The target is a DUF4258 domain-containing protein from Gammaproteobacteria, with the sequence: MEKTEPSVISEFPLSIQSAKNLIRDLSENHSTRIKFSKHARERLLERDITLTQVFSVLSSRSSRFFEQPWLTPSGDWAMSLEGIAAGDSIRIPLVLKRLESDPSVLIITVIGL

Its binding site is a set of largely hydrophobic strands and adjoining loops, bordered by helices rich in basic residues. The starting design, a helical minibinder of 75 residues, meets this site through its second and third helices and has the sequence: NRPDRELAAMLDRLEELLDAEDLEESFAQATRIHRHIARFGARLMSERNLARFLRLFDQMFELLERDLEEGERSQ

Predicted structure:
Amino acid sequence: MEKTEPSVISEFPLSIQSAKNLIRDLSENHSTRIKFSKHARERLLERDITLTQVFSVLSSRSSRFFEQPWLTPSGDWAMSLEGIAAGDSIRIPLVLKRLESDPSVLIITVIGL
Amino acid sequence: NRPDRELAAMLDRLEELLDAEDLEESFAQATRIHRHIARFGARLMSERNLARFLRLFDQMFELLERDLEEGERSQ
């Protein structure tokens, strides 16, 4: 008999669907765990991308991985999510930290396509 | 061997990007390095270059962490 834990991911390697589910949950229900670097914030302004568009891509079921989750040397999961929000195609390189206990999403940058 | 020489060149570029504190391109380059190692297999890479990737990745992550702290303060 298999247990399902809705907000905790313990599988290895991290599946595409589990990563999307966690990022969606964090972006929708725990938005303070979505961390934006100074670099990312500057790129939002320069590229006329809004936070609303970023959160739309993070939470959307239609978003796809440009780069699937890969295990970094530090034990975190790096990936790049891509989707459409408000008519703009947006790519978001990010790191998913502390998957099993205190997860957060580190937004490295935001790229307009 | 050629995959390891290519890895060394990719690491040289990553180091240059980190010296310039270019986070966007540094993470893109680290991703390319990961794909290269995954494509050919880690056993074709020298221990020296694999250790170098670990050290440069740690440097990149330190830069990201500093940048995250500054981003939080500018809120």

All structures here are computed, so every effect on binding is a prediction rather than a measurement. Each mutant carries one replacement in the binder and is compared with the running best from which it is made, initially the starting design.

L68W, in helix 3, reduces predicted binding. Leu68 lies against the target's Lys35, Phe36, Ser37 and Leu106. Tryptophan leaves Lys35, reaches Ile108 and hydrogen-bonds to the backbone of Ile107, while helix 2 loses contacts with the target's His39 and Ile111. The bulky ring may shift how the binder sits.

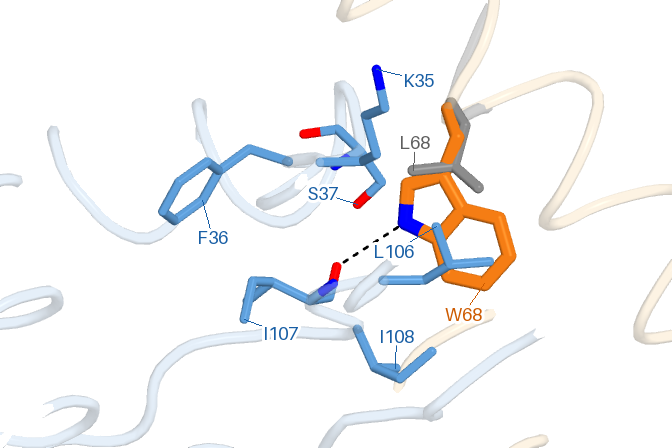
L68W beside the target's Lys35, Phe36 and Leu106, with the old side chain gray, the new one orange and target residues blue. Only one of the repeated predictions is pictured each time, with dashes for its possible hydrogen bonds; the text counts only contacts that most of the models share.

T31W, in helix 2, is disfavored by the calculation. Threonine touches only the target's Glu67, whereas tryptophan also reaches Trp70, Ala78 and Met79. The added contacts do not explain the result, but they show that covering more surface need not help.

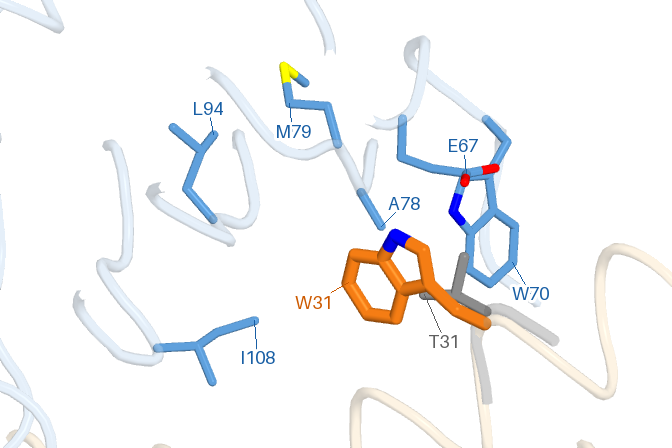
T31W with the target's Glu67, Trp70, Ala78 and Met79.

With E24Q, also in helix 2, predicted affinity falls sharply. Glu24 forms a salt bridge with the target's Arg47, hydrogen-bonds to Thr109 and rests against His39 and Ile111. Glutamine, similar in size but neutral, hydrogen-bonds to Thr109 and His39 yet loses the bridge, which suggests that charge matters here. The distant bridge from binder Glu65 to target Lys97 also disappears.

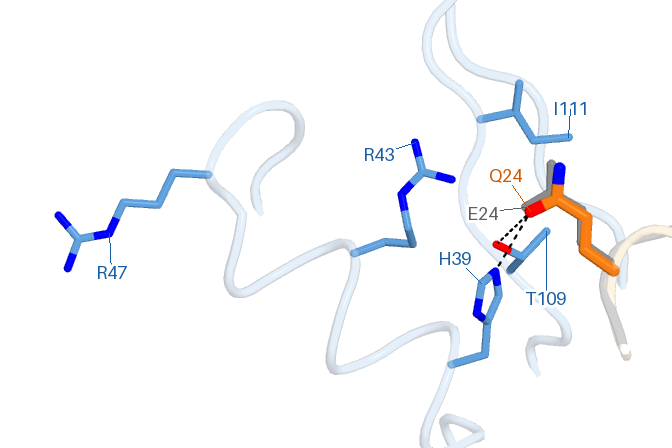
E24Q among the target's His39, Arg47 and Thr109.

T31I brings a large predicted loss. Both side chains touch the target's Glu67, so the contacts offer no explanation. Isoleucine is larger and lacks threonine's hydroxyl, which may make it a poorer neighbor for a carboxylate.

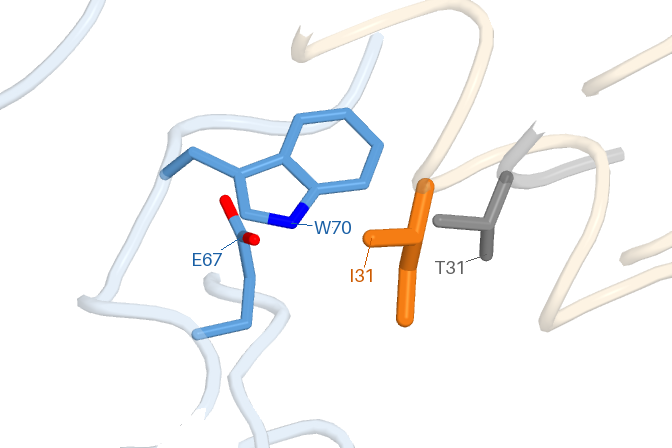
T31I near the target's Glu67 and Trp70.

Predicted binding is essentially unchanged by D12N. The position lies in helix 1, where neither aspartate nor asparagine makes lasting contact with the target, so removing the charge breaks no pairing at the interface.

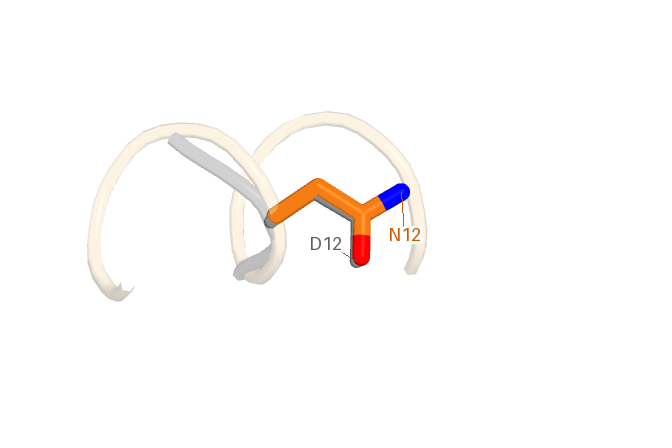
D12N, with no target residue near enough to be drawn.

F57V, in helix 3, makes little difference to predicted affinity. Phe57 lies on the target's Thr72 and Pro73, and the smaller valine retains only Pro73. The binder's Phe61 picks up contacts with target Thr72 and Ser74, perhaps compensating for the missing ring.

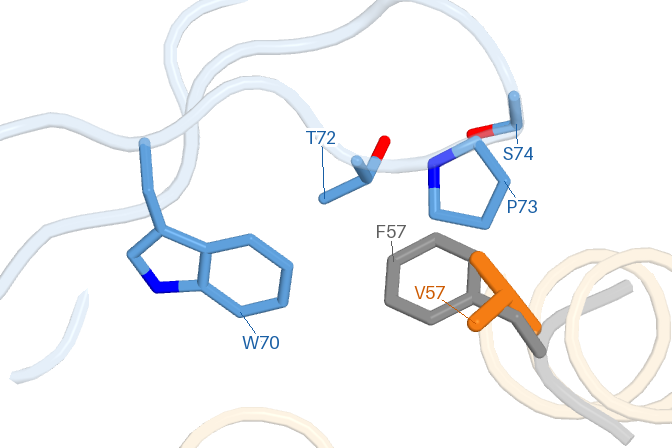
F57V beside the target's Thr72, Pro73 and Ser74.

The helix 2 mutant R35K is predicted to bind about as well as the running best. Lysine gives up arginine's packing against the target's Glu67 but preserves the salt bridge, so either positive side chain appears to serve.

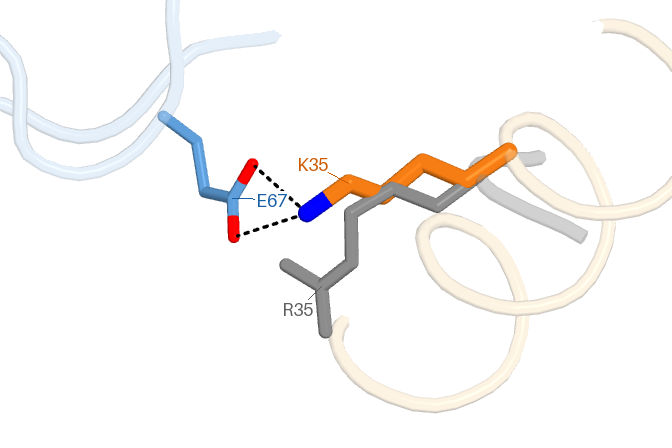
R35K with the target's Glu67.

T31K is strongly disfavored by the calculation. Lysine keeps threonine's contact with the target's Glu67, adds a salt bridge to it and touches Trp70. However, the binder's Glu24 loses its contact with target His39 and its hydrogen bond to Thr109. The long side chain may win its local pairing at the expense of the rest of helix 2.

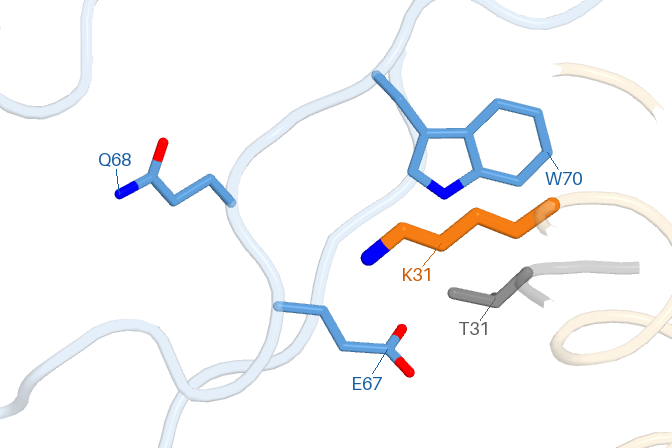
T31K near the target's Glu67, Gln68 and Trp70.

F57R is predicted to bind worse. Arginine keeps the target's Pro73, trades Thr72 for Trp70 and hydrogen-bonds to the backbone of Leu71, while the binder's Leu54 and Leu68 lose contacts. Since valine is tolerated, the likely cost is a charge on a largely nonpolar patch, more than the loss of the ring.

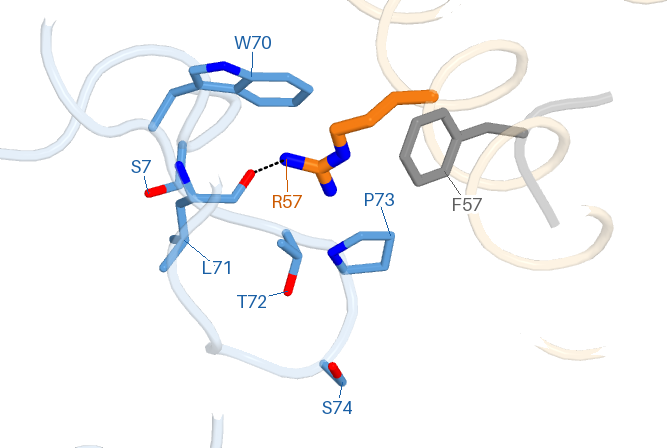
F57R with the target's Trp70, Leu71 and Pro73.

L68I improves predicted binding and becomes the running best. Isoleucine touches the same target residues as leucine: Lys35, Phe36, Ser37 and Leu106. The difference appears a helical turn away, where the binder's Glu72 now meets target Lys35, hydrogen-bonds to the Phe36 backbone and pairs with Arg41. Branching closer to the backbone may seat this end of helix 3 more favorably.

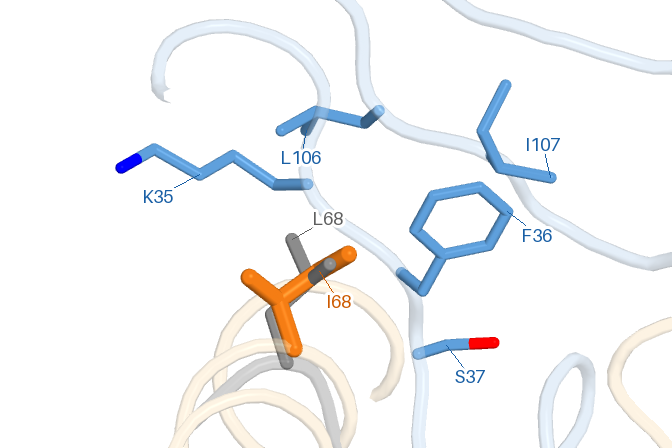
L68I among the target's Lys35, Phe36, Ser37 and Leu106.

On this new background, E72L gives a predicted loss. Leucine can form neither glutamate's hydrogen bond to the target's Phe36 nor its salt bridge with Arg41, which it only grazes. Neighboring binder residues also lose contacts, consistent with the acid securing this end of the helix.

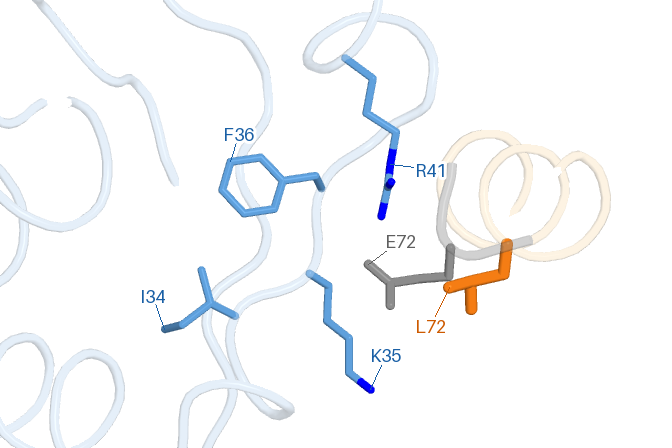
E72L near the target's Lys35, Phe36 and Arg41.

Predicted affinity falls with E24N. In the running best, Glu24 pairs with both Arg43 and Arg47 of the target and hydrogen-bonds to Thr109. The shorter, neutral asparagine merely rests against Thr109. As with glutamine, the missing negative charge is the probable cause.

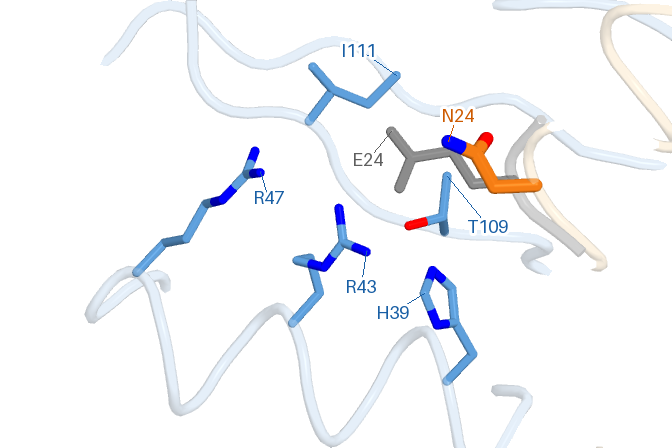
E24N with the target's Arg43, Arg47 and Thr109.

F61M, in helix 3, is favored by the calculation and is carried forward with L68I. Phenylalanine contacts the target's Val95 and Lys97, and methionine only Val95. Elsewhere, binder Phe57 gains target Trp70 and binder Glu72 forms a salt bridge with target Lys35, although some contacts near the helix end are lost. A flexible hydrophobic side chain may let its neighbors settle better than a rigid ring does.

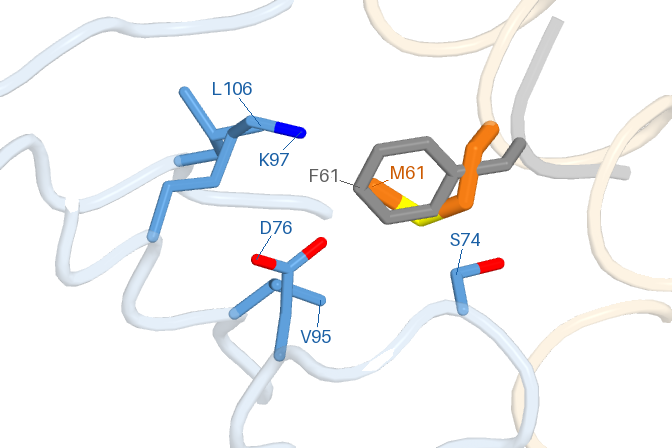
F61M beside the target's Val95 and Lys97.

E65D leaves predicted binding about the same. Aspartate retains glutamate's salt bridge from helix 3 to the target's Lys97, whose flexible side chain can presumably accommodate a shorter partner.

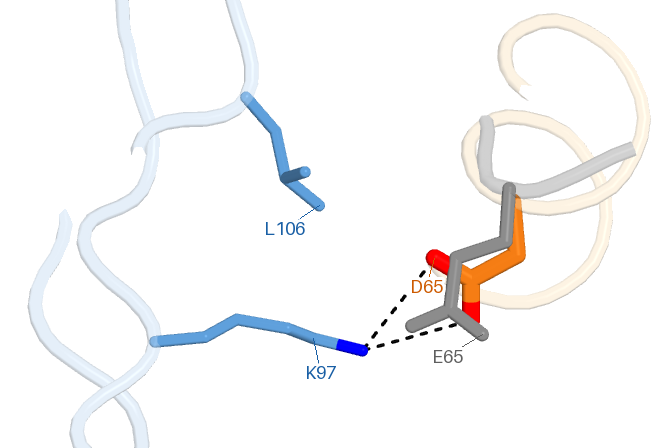
E65D with the target's Lys97 and Leu106.

A30I, in helix 2, yields neither a clear predicted gain nor a loss. Alanine scarcely reaches the target's Trp70, whereas isoleucine sits against it. The binder's Phe57 loses its own contact with that ring, so one interaction may simply replace another.

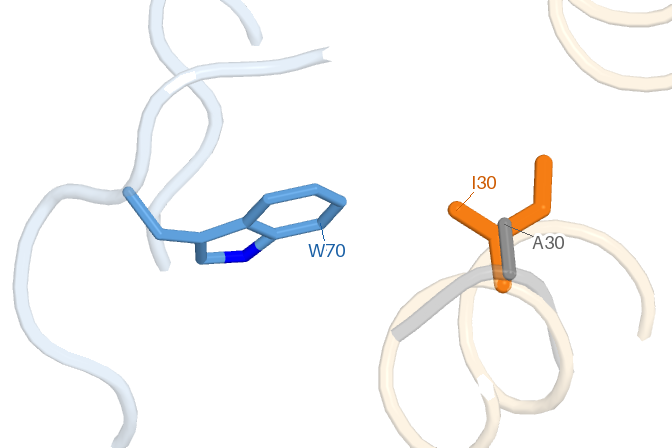
A30I beside the target's Trp70.

The calculation is largely indifferent to Q75E, at the binder's C-terminus. Glutamate turns a glancing contact with the target's Arg41 into a salt bridge, but such a pair may be worth little at a chain end that is probably mobile and solvated.

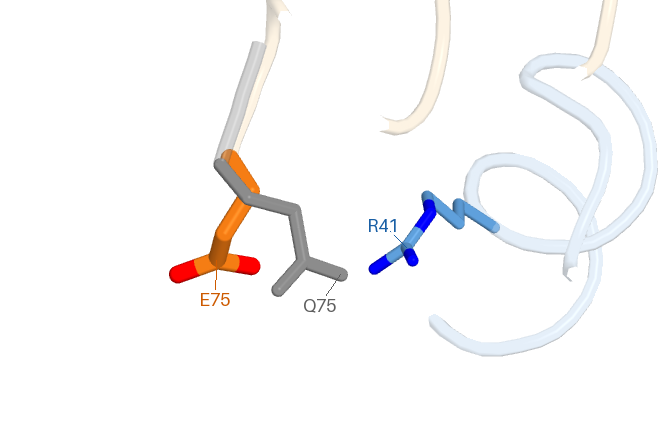
Q75E with the target's Arg41.

E65P is predicted to bind far worse. Proline loses the salt bridge to the target's Lys97 and, lacking an amide hydrogen, tends to distort a helix. Such distortion could explain why the binder's Asp67 also loses hydrogen bonds to the target backbone at Lys38 and His39.

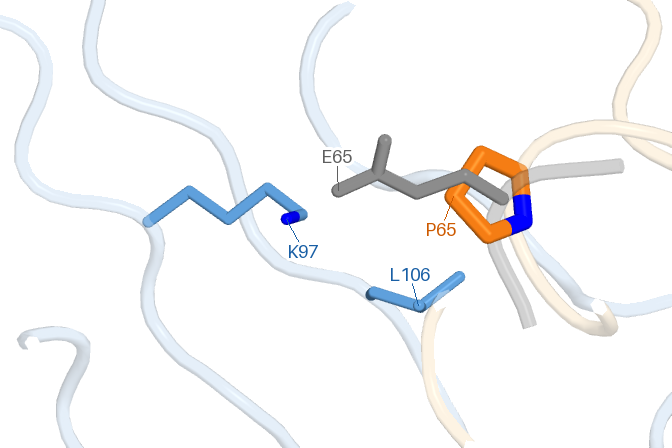
E65P near the target's Lys97 and Leu106.

Predicted affinity rises with F57W, making L68I/F61M/F57W the running best. Like phenylalanine, tryptophan covers the target's Trp70, Thr72 and Pro73, but it also reaches Val95 and hydrogen-bonds to Ser74. The binder's Leu54 and Met61 gain contacts with target Ser74 and Lys97, respectively. The indole seems to suit this patch by combining a broad nonpolar face with an uncharged hydrogen-bond donor.

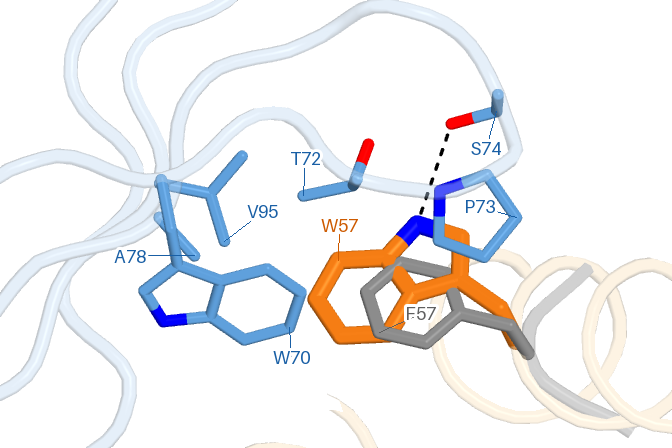
F57W among the target's Trp70, Pro73, Ser74 and Val95.

T31I, repeated on this background, reduces predicted binding. Isoleucine now adds the target's Trp70 to threonine's contact with Glu67, and binder Glu24 gains a hydrogen bond to target His39. These contacts again fail to explain the loss, though every replacement tried here is larger than threonine and lacks its hydroxyl.

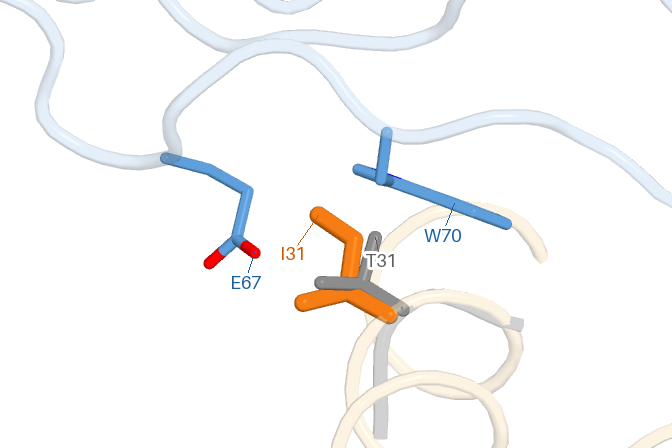
T31I with the target's Glu67 and Trp70.

The best design overall is L68I/F61M/F57W, which is predicted to bind far better than the starting design and has a confidently modelled interface. Its sequence is: NRPDRELAAMLDRLEELLDAEDLEESFAQATRIHRHIARFGARLMSERNLARFLRLWDQMMELLERDIEEGERSQ

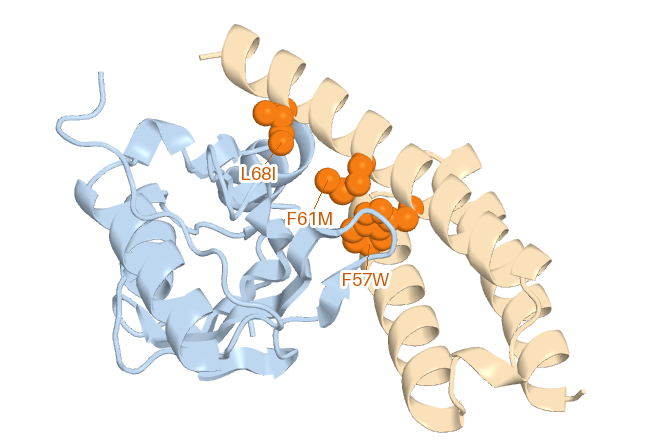
The final complex, with the target pale blue, the binder pale orange and the side chains of L68I/F61M/F57W as orange spheres.

Against this target, the predictions favor a hydrophobic face on helix 3 with closely matched shapes: tryptophan at binder position 57 against the target's Trp70 and the adjoining loop, flexible methionine at 61 over Val95, and isoleucine at 68 beside Leu106. The binder's Phe27, His34, Phe53, Leu54 and Leu64 extend the packing, and its Asp67 hydrogen-bonds to the target backbone, although none of these is tested by replacement.

Around this face, the calculation favors glutamate at binder position 24 for the target's Arg43 and Arg47, and at 72 for its Lys35 or Arg41. It accepts either acid at 65 and either arginine or lysine at 35, and prefers the small, polar threonine at 31. It disfavors neutral residues in place of the acids at 24 and 72, larger side chains at 31, arginine at 57, tryptophan at 68 and proline at 65 within helix 3. Added contacts alone are a poor guide to predicted affinity, so each replacement is best judged together with its effects on the rest of the interface.